Reading mutations in a nanobody against an HPr-related protein

The starting design is a nanobody modelled against an HPr-related protein of the phosphotransferase system from Lentisphaera. All structures and binding outcomes here are computed, and none comes from an assay.

Target sequence: MNRQIKVTVSNEYGLHARPAAMIVRALGDFESEVLLKTDSEEANCRNILDLMSLAAACGQELDIHANGPDSEDAINKLKDLFESKFGE

Starting nanobody: EVQLVESGGGLVQTGGSLRLSCTASGSISSFKAMGWYRQVPGTQYELVAGITSGGRTDYEDSVKGRFTISRDNAKNTLYLQMNSLKPEDTGMYYCAGILRGSPDESWGQGTQVTVSS

Predicted structure:
Amino acid sequence: MNRQIKVTVSNEYGLHARPAAMIVRALGDFESEVLLKTDSEEANCRNILDLMSLAAACGQELDIHANGPDSEDAINKLKDLFESKFGE
Amino acid sequence: EVQLVESGGGLVQTGGSLRLSCTASGSISSFKAMGWYRQVPGTQYELVAGITSGGRTDYEDSVKGRFTISRDNAKNTLYLQMNSLKPEDTGMYYCAGILRGSPDESWGQGTQVTVSS
């Protein structure tokens, strides 16, 4: 099933390699396909390089799109990471 | 389809340096991001260093200050300069990249780096 939410990057250094790696690790327990989207770009949340390529900065709003059998749980896991500022 | 080929691995003593090269069969500017992964057999791949098309670089904490990622668009080559090498840097090093408009990551076949005491 498809799920979609908006999140804001609130950690100081934005979506650099460490937060990207945390996203990829968090999705290891899920089967759903998950994308992060900006107005102009999208990134596969299972790929660190793709996530880094968004260059999302602190204060930037993103959409999380999840599709699959566990999409709600997957999206809630990522929402928690963004809300906790990736521990930064 | 763009193919990636690594070179420059080898045996080096602790404190030594190596420069890894990754040559692309097509234009390296077609990648929105590239990087180097490493793996000790039986473990997960670890992103060591990454570079975006805009030139932003990032490094895994244990190599920061010792490794430098760079690219030469004219030569279609990605580099990893590895200084102050330690035995824990030993592993198979892979070049990887994400093409614009593709969900899939391109990977090379790897080059072995072995750091002896």

Numbering is sequential along each chain. The nanobody's Ala33, Tyr37 and Leu47 gather around target Leu49, with Leu47 also touching target Ile48. In CDR1, Lys32 forms a salt bridge with target Asp50 and rests against Ser53. In CDR2, Arg56 lies against target His16, and Asp58 hydrogen bonds to the backbone of target Ala17. In CDR3, Ile98 meets target Asn47 and Asp50, while Glu105 hydrogen bonds to that asparagine.

Every mutation is in the nanobody. Each mutant is built on and compared with the baseline, the best design so far.

What does T52I do in CDR2?

Prediction: It strengthens binding and becomes the baseline. Thr52 only grazes target Met52 and Ser53, whereas isoleucine packs against the methionine. A larger, nonpolar side chain probably suits this greasy neighbor better.

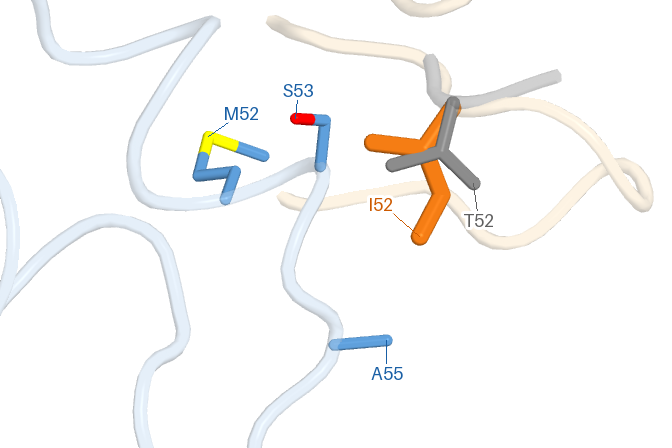
T52I beside target Met52, Ser53 and Ala55, with the old side chain gray, the new one orange and target residues blue. Each close-up shows one of several predicted models, with close polar atoms joined by dashes; some don't hold up in repeat predictions, and the text doesn't count them.

How does I98T fare in CDR3?

Prediction: It is neutral, so the baseline stays. Ile98 now sits against target Leu49 and Asp50. Threonine gives up Leu49 and hydrogen bonds to target Asn47, while the nanobody's Glu105 loses its own bond to Asn47. The gain and losses may cancel.

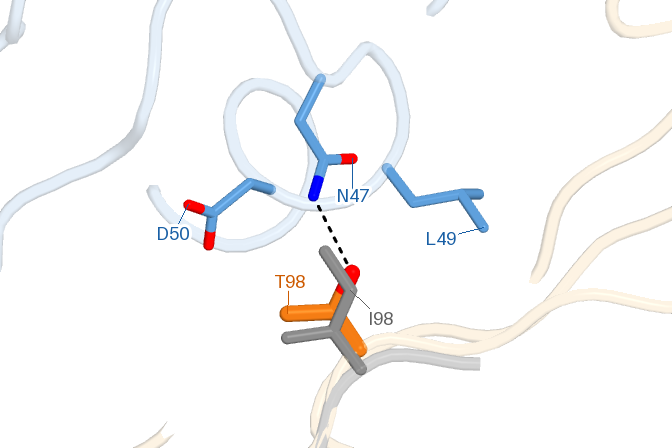
I98T with target Asn47, Leu49 and Asp50.

What about I98V/E105N?

Prediction: This is a better predicted binder, and both mutations carry forward. Valine keeps the packing on target Leu49 and Asp50, and asparagine keeps the hydrogen bond to target Asn47. The nanobody's Pro103 now rests on target Asn44 and bonds through its backbone to Asn44 and Asn47. Shorter side chains may let CDR3 settle closer, though neither mutation can be credited alone.

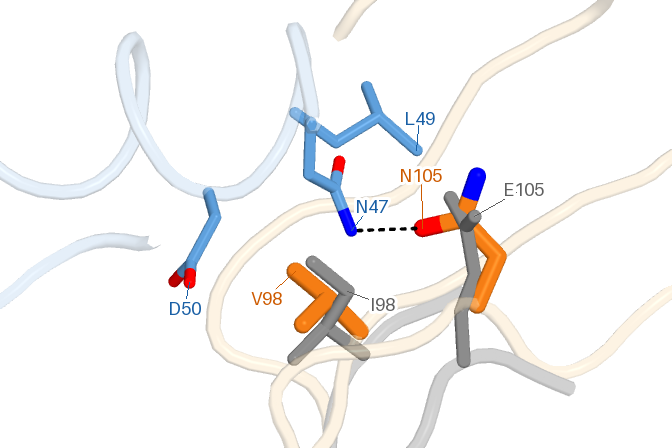
I98V/E105N with target Asn47, Leu49 and Asp50.

What follows from D104E?

Prediction: Binding is essentially unchanged, and Asp104 stays. Aspartate brushes target Asn44 and Asn47, and the longer glutamate brushes only Asn47, so little appears to be at stake.

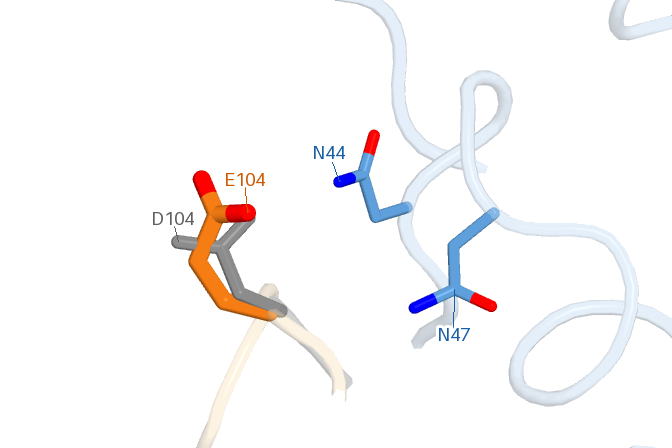
D104E near target Asn44 and Asn47.

How does S102D/D104T/N105E compare?

Prediction: It impairs binding and is dropped. Neither Asp102 nor Thr104 holds a steady target contact. Glu105 touches target Asn47 without the hydrogen bond that Asn105 makes, and the nanobody's Pro103 lets go of target Asn44. This loosening of CDR3 is the likely cost.

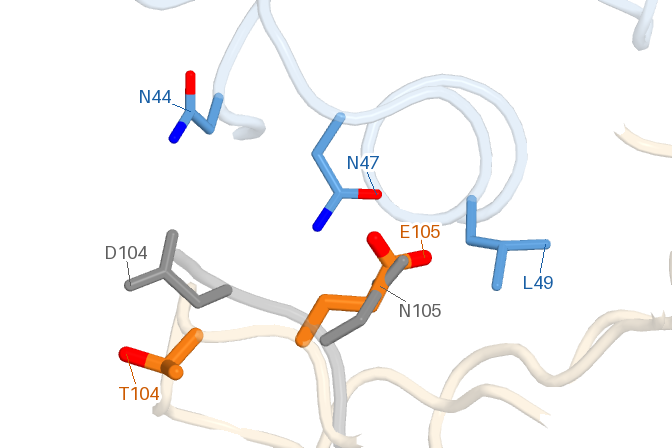
N105E and D104T with target Asn44, Asn47 and Leu49.

What is the effect of I28L/S30N/P103S?

Prediction: The set is beneficial and joins the baseline. Positions 28 and 30 in CDR1 have no lasting target contact before or after. Ser103 repeats proline's packing on target Asn44 and its backbone bonds to Asn44 and Asn47. The contacts do not explain the gain.

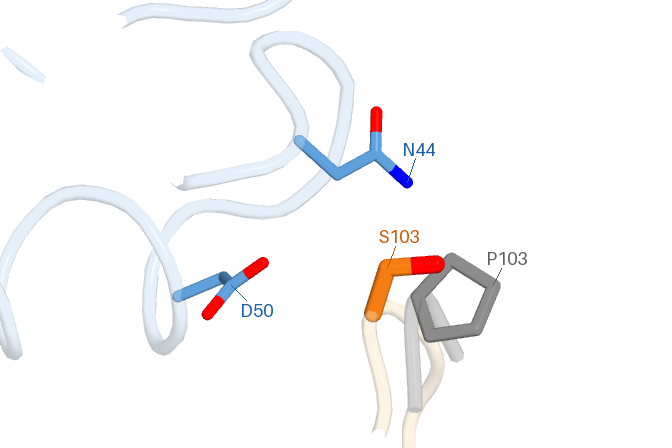
P103S with target Asn44 and Asp50.

What happens with G35Y/R56Y/D58Y?

Prediction: Binding is greatly weakened, and the mutant is discarded. It has no reliable modelled placement, so its contacts cannot be read. In the baseline, Gly35 skims target Leu49, Arg56 only skirts the surface around target His16, and Asp58 hydrogen bonds to His16 and the Ala17 backbone. The rings may crowd the interface as well as displace those bonds.

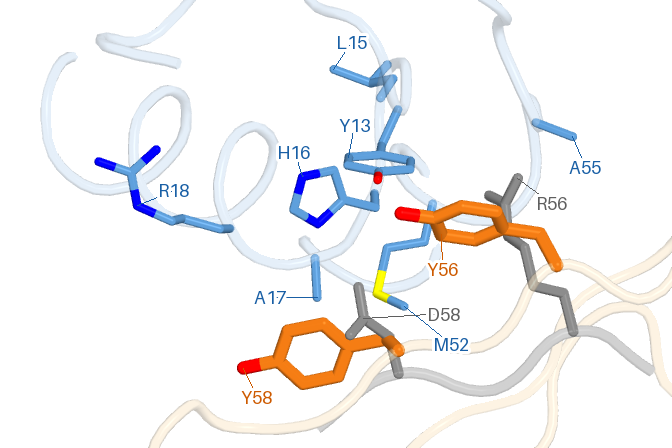
D58Y and R56Y near target Leu15, His16, Ala17 and Met52.

And with D58I/V98Y?

Prediction: This is a much poorer predicted binder, and the baseline stands. The complex is again too uncertain to interpret. Isoleucine cannot make Asp58's side-chain hydrogen bonds, and tyrosine may be too large for valine's place against target Leu49 and Asp50. Either could be responsible.

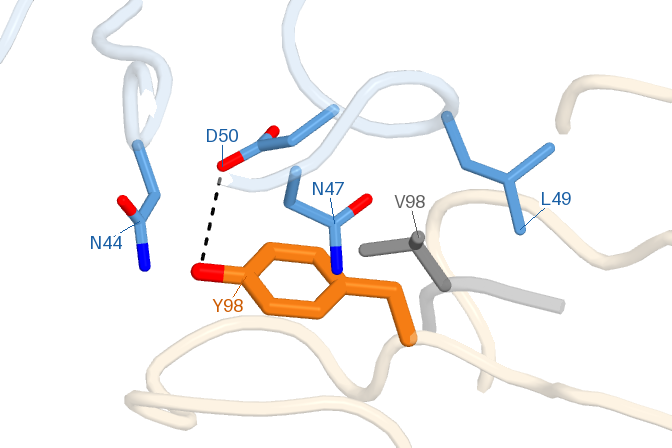
V98Y with target Asn44, Asn47, Leu49 and Asp50.

Where does G50S/V98D lead?

Prediction: It is strongly deleterious and is not kept. Ser50 presses on target Met52, which glycine scarcely reaches. Asp98 bonds to the backbone of target Asp50, but loses Leu49 and brings negative charges together. The nanobody's Ser103 also loses its packing on target Asn44 and its bond to Asn47. Repulsion is a plausible cause, though the serine at 50 may contribute.

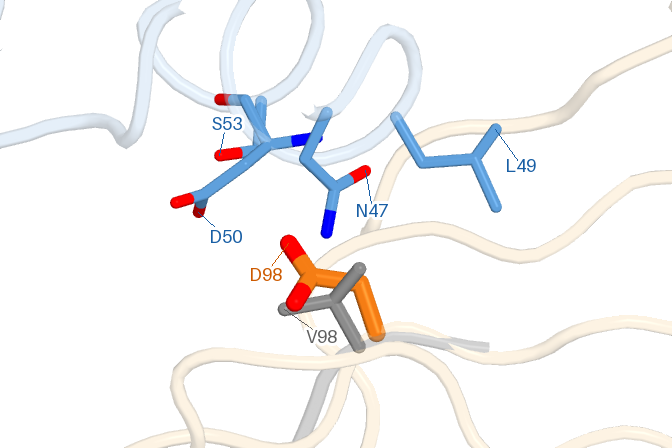
V98D with target Asn47, Leu49, Asp50 and Ser53.

What does S102D do alone?

Prediction: It is neutral, leaving Ser102 in place. Both side chains have only marginal contact with target Asp50, although the nanobody's Asp104 gains a hydrogen bond to target Asn44. This suggests that the earlier S102D/D104T/N105E loss involved the other mutations.

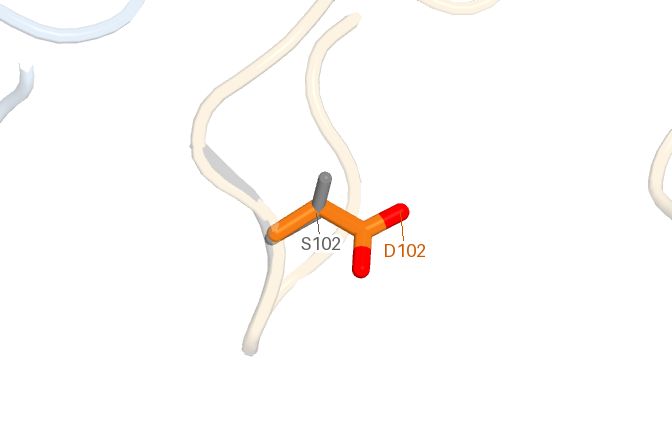
S102D, with no target residue close enough to be drawn.

How does A33I/R56H/D58Y perform?

Prediction: It sharply impairs binding and is set aside. Ile33 reaches beyond target Leu49 to Met52 and Ser53, but the nanobody's Ile52 loses Met52, and His56 makes no steady contact. Tyr58 lies against target Ala17 and Met52 without aspartate's hydrogen bonds. The added packing seems not to repay these losses.

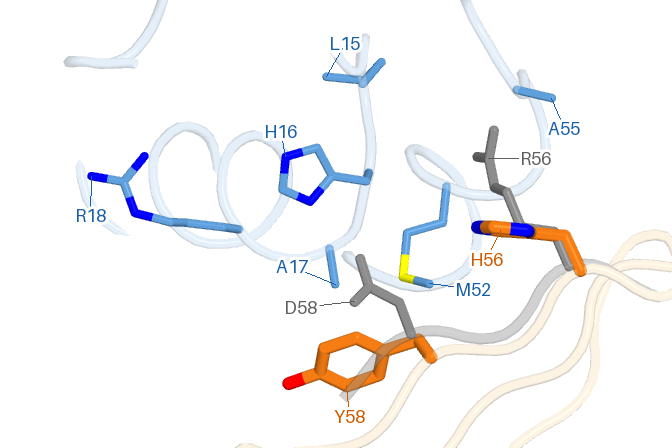
D58Y and R56H near target His16, Ala17, Met52 and Ala55.

What about A33G/D58Y?

Prediction: Binding is much weaker, so neither mutation is retained. Gly33 largely gives up alanine's contact with target Leu49. Tyr58 touches target Ala17, Ile48 and Met52, again without hydrogen bonds. The nanobody's Lys32 and Ile52 gain contact with target Ser53, while CDR3 loses packing on target Asp50 and Asn44. The shared loss of Asp58 is a likely factor in both this mutant and the previous one.

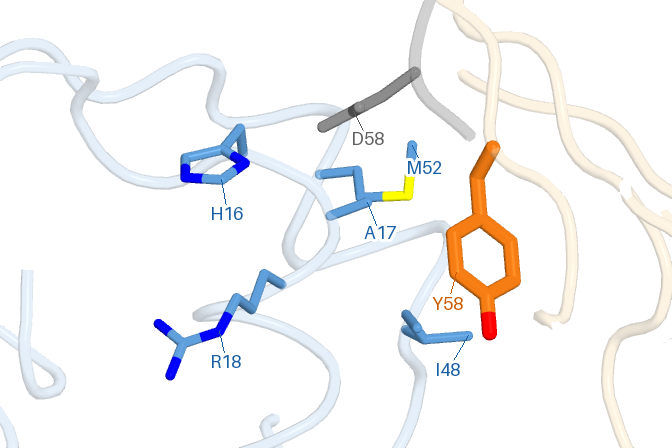
D58Y with target His16, Ala17, Arg18, Ile48 and Met52.

What comes of M34F/G50R?

Prediction: The pair is strongly deleterious, and the baseline holds. Phe34, like methionine, hardly meets target Leu49. Arg50 lies against target Met52, while the nanobody's Asp58 picks up Met52 and loses its bond to His16 and its packing on Ala17. Filling the space left by glycine may push CDR2 out of position.

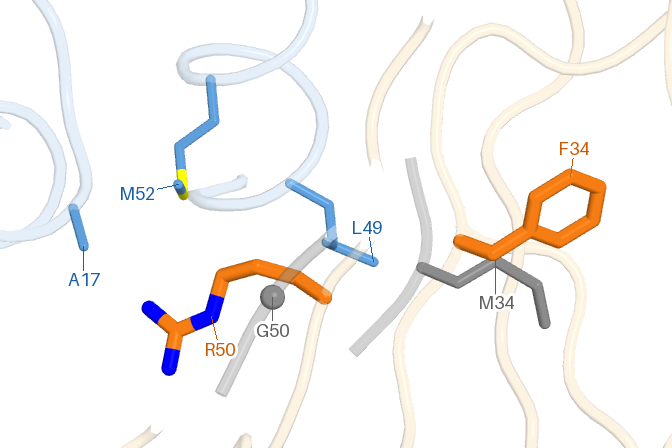
G50R and M34F with target Ala17, Leu49 and Met52.

How does G50D/R56Y fare?

Prediction: It is a far poorer predicted binder and is dropped. No dependable docking arrangement emerges. Aspartate would put a charge near the nonpolar target Leu49 and Met52, which seems unfavorable, but its effect cannot be separated from that of Tyr56.

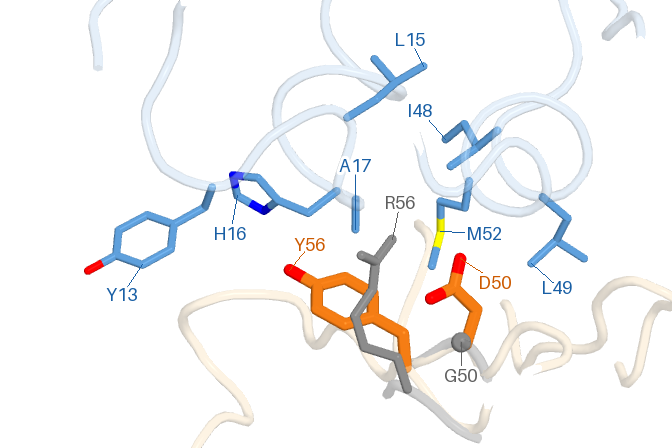
G50D/R56Y laid onto the baseline's pose, near target His16, Ala17, Leu49 and Met52.

What is the result of G50Y/S103T?

Prediction: It greatly weakens binding and is not adopted. Tyr50 packs against target Leu49 and Met52, but the nanobody's Ile52 loses Met52, and Asp58 loses its bonds to target His16 and Ala17. Thr103 keeps the backbone bond to target Asn47 but not to Asn44. The ring may gain its contacts at its neighbors' expense.

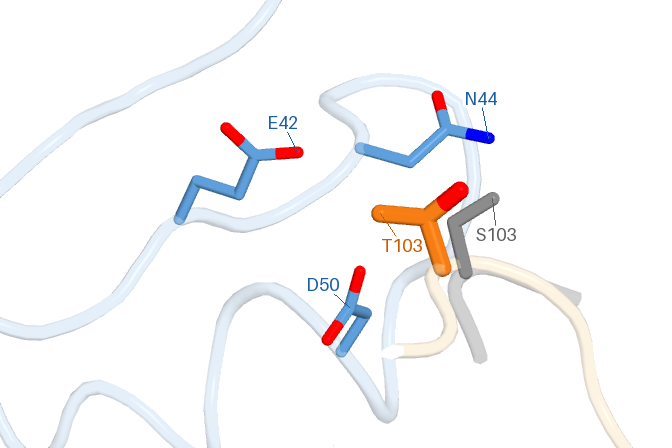
S103T with target Glu42, Asn44 and Asp50.

What does S103R do?

Prediction: Binding is about the same, and Ser103 stays. Arginine preserves the backbone bonds to target Asn44 and Asn47, adds a salt bridge to target Glu42 and touches target Leu35. The nanobody's Asp104 also bonds to Asn44. The cost of ordering a long, flexible side chain may offset these additions.

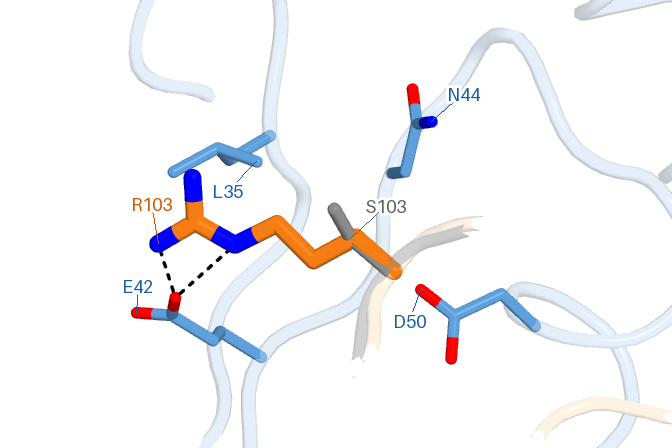
S103R with target Leu35, Glu42, Asn44 and Asp50.

The best design overall carries I28L/S30N/T52I/I98V/P103S/E105N. It is a far better predicted binder than the start, and its interface is modelled with confidence.

Final nanobody: EVQLVESGGGLVQTGGSLRLSCTASGSLSNFKAMGWYRQVPGTQYELVAGIISGGRTDYEDSVKGRFTISRDNAKNTLYLQMNSLKPEDTGMYYCAGVLRGSSDNSWGQGTQVTVSS

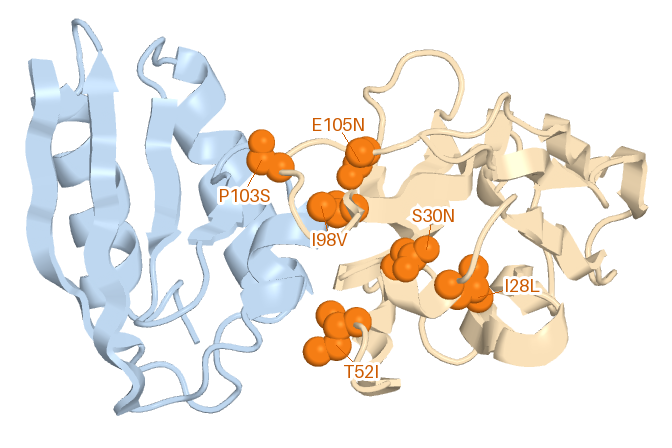
The whole final complex, with the target pale blue, the nanobody pale orange and side chains that differ from the start as orange spheres.

For this target, the predictions favor a snug nonpolar center. The nanobody's Ala33, Tyr37, Leu47 and a compact Val98 surround target Leu49, while isoleucine at 52 covers target Met52. Polar partners line the rim: Lys32 for target Asp50, Asp58 for target His16 and the Ala17 backbone, and Asn105 for target Asn47. Position 103 holds target Asn44 and Asn47 through its backbone and accepts quite different side chains, while single changes at 102 and 104 matter little.

The predictions argue against replacing the nanobody's Gly50 or Asp58, putting an acid or a large ring at 98, or adding aromatic bulk at 35 and 56. These mutations all came in combinations, so the individual warnings are inferences. Extra contacts are unlikely to help when they displace existing packing and hydrogen bonds.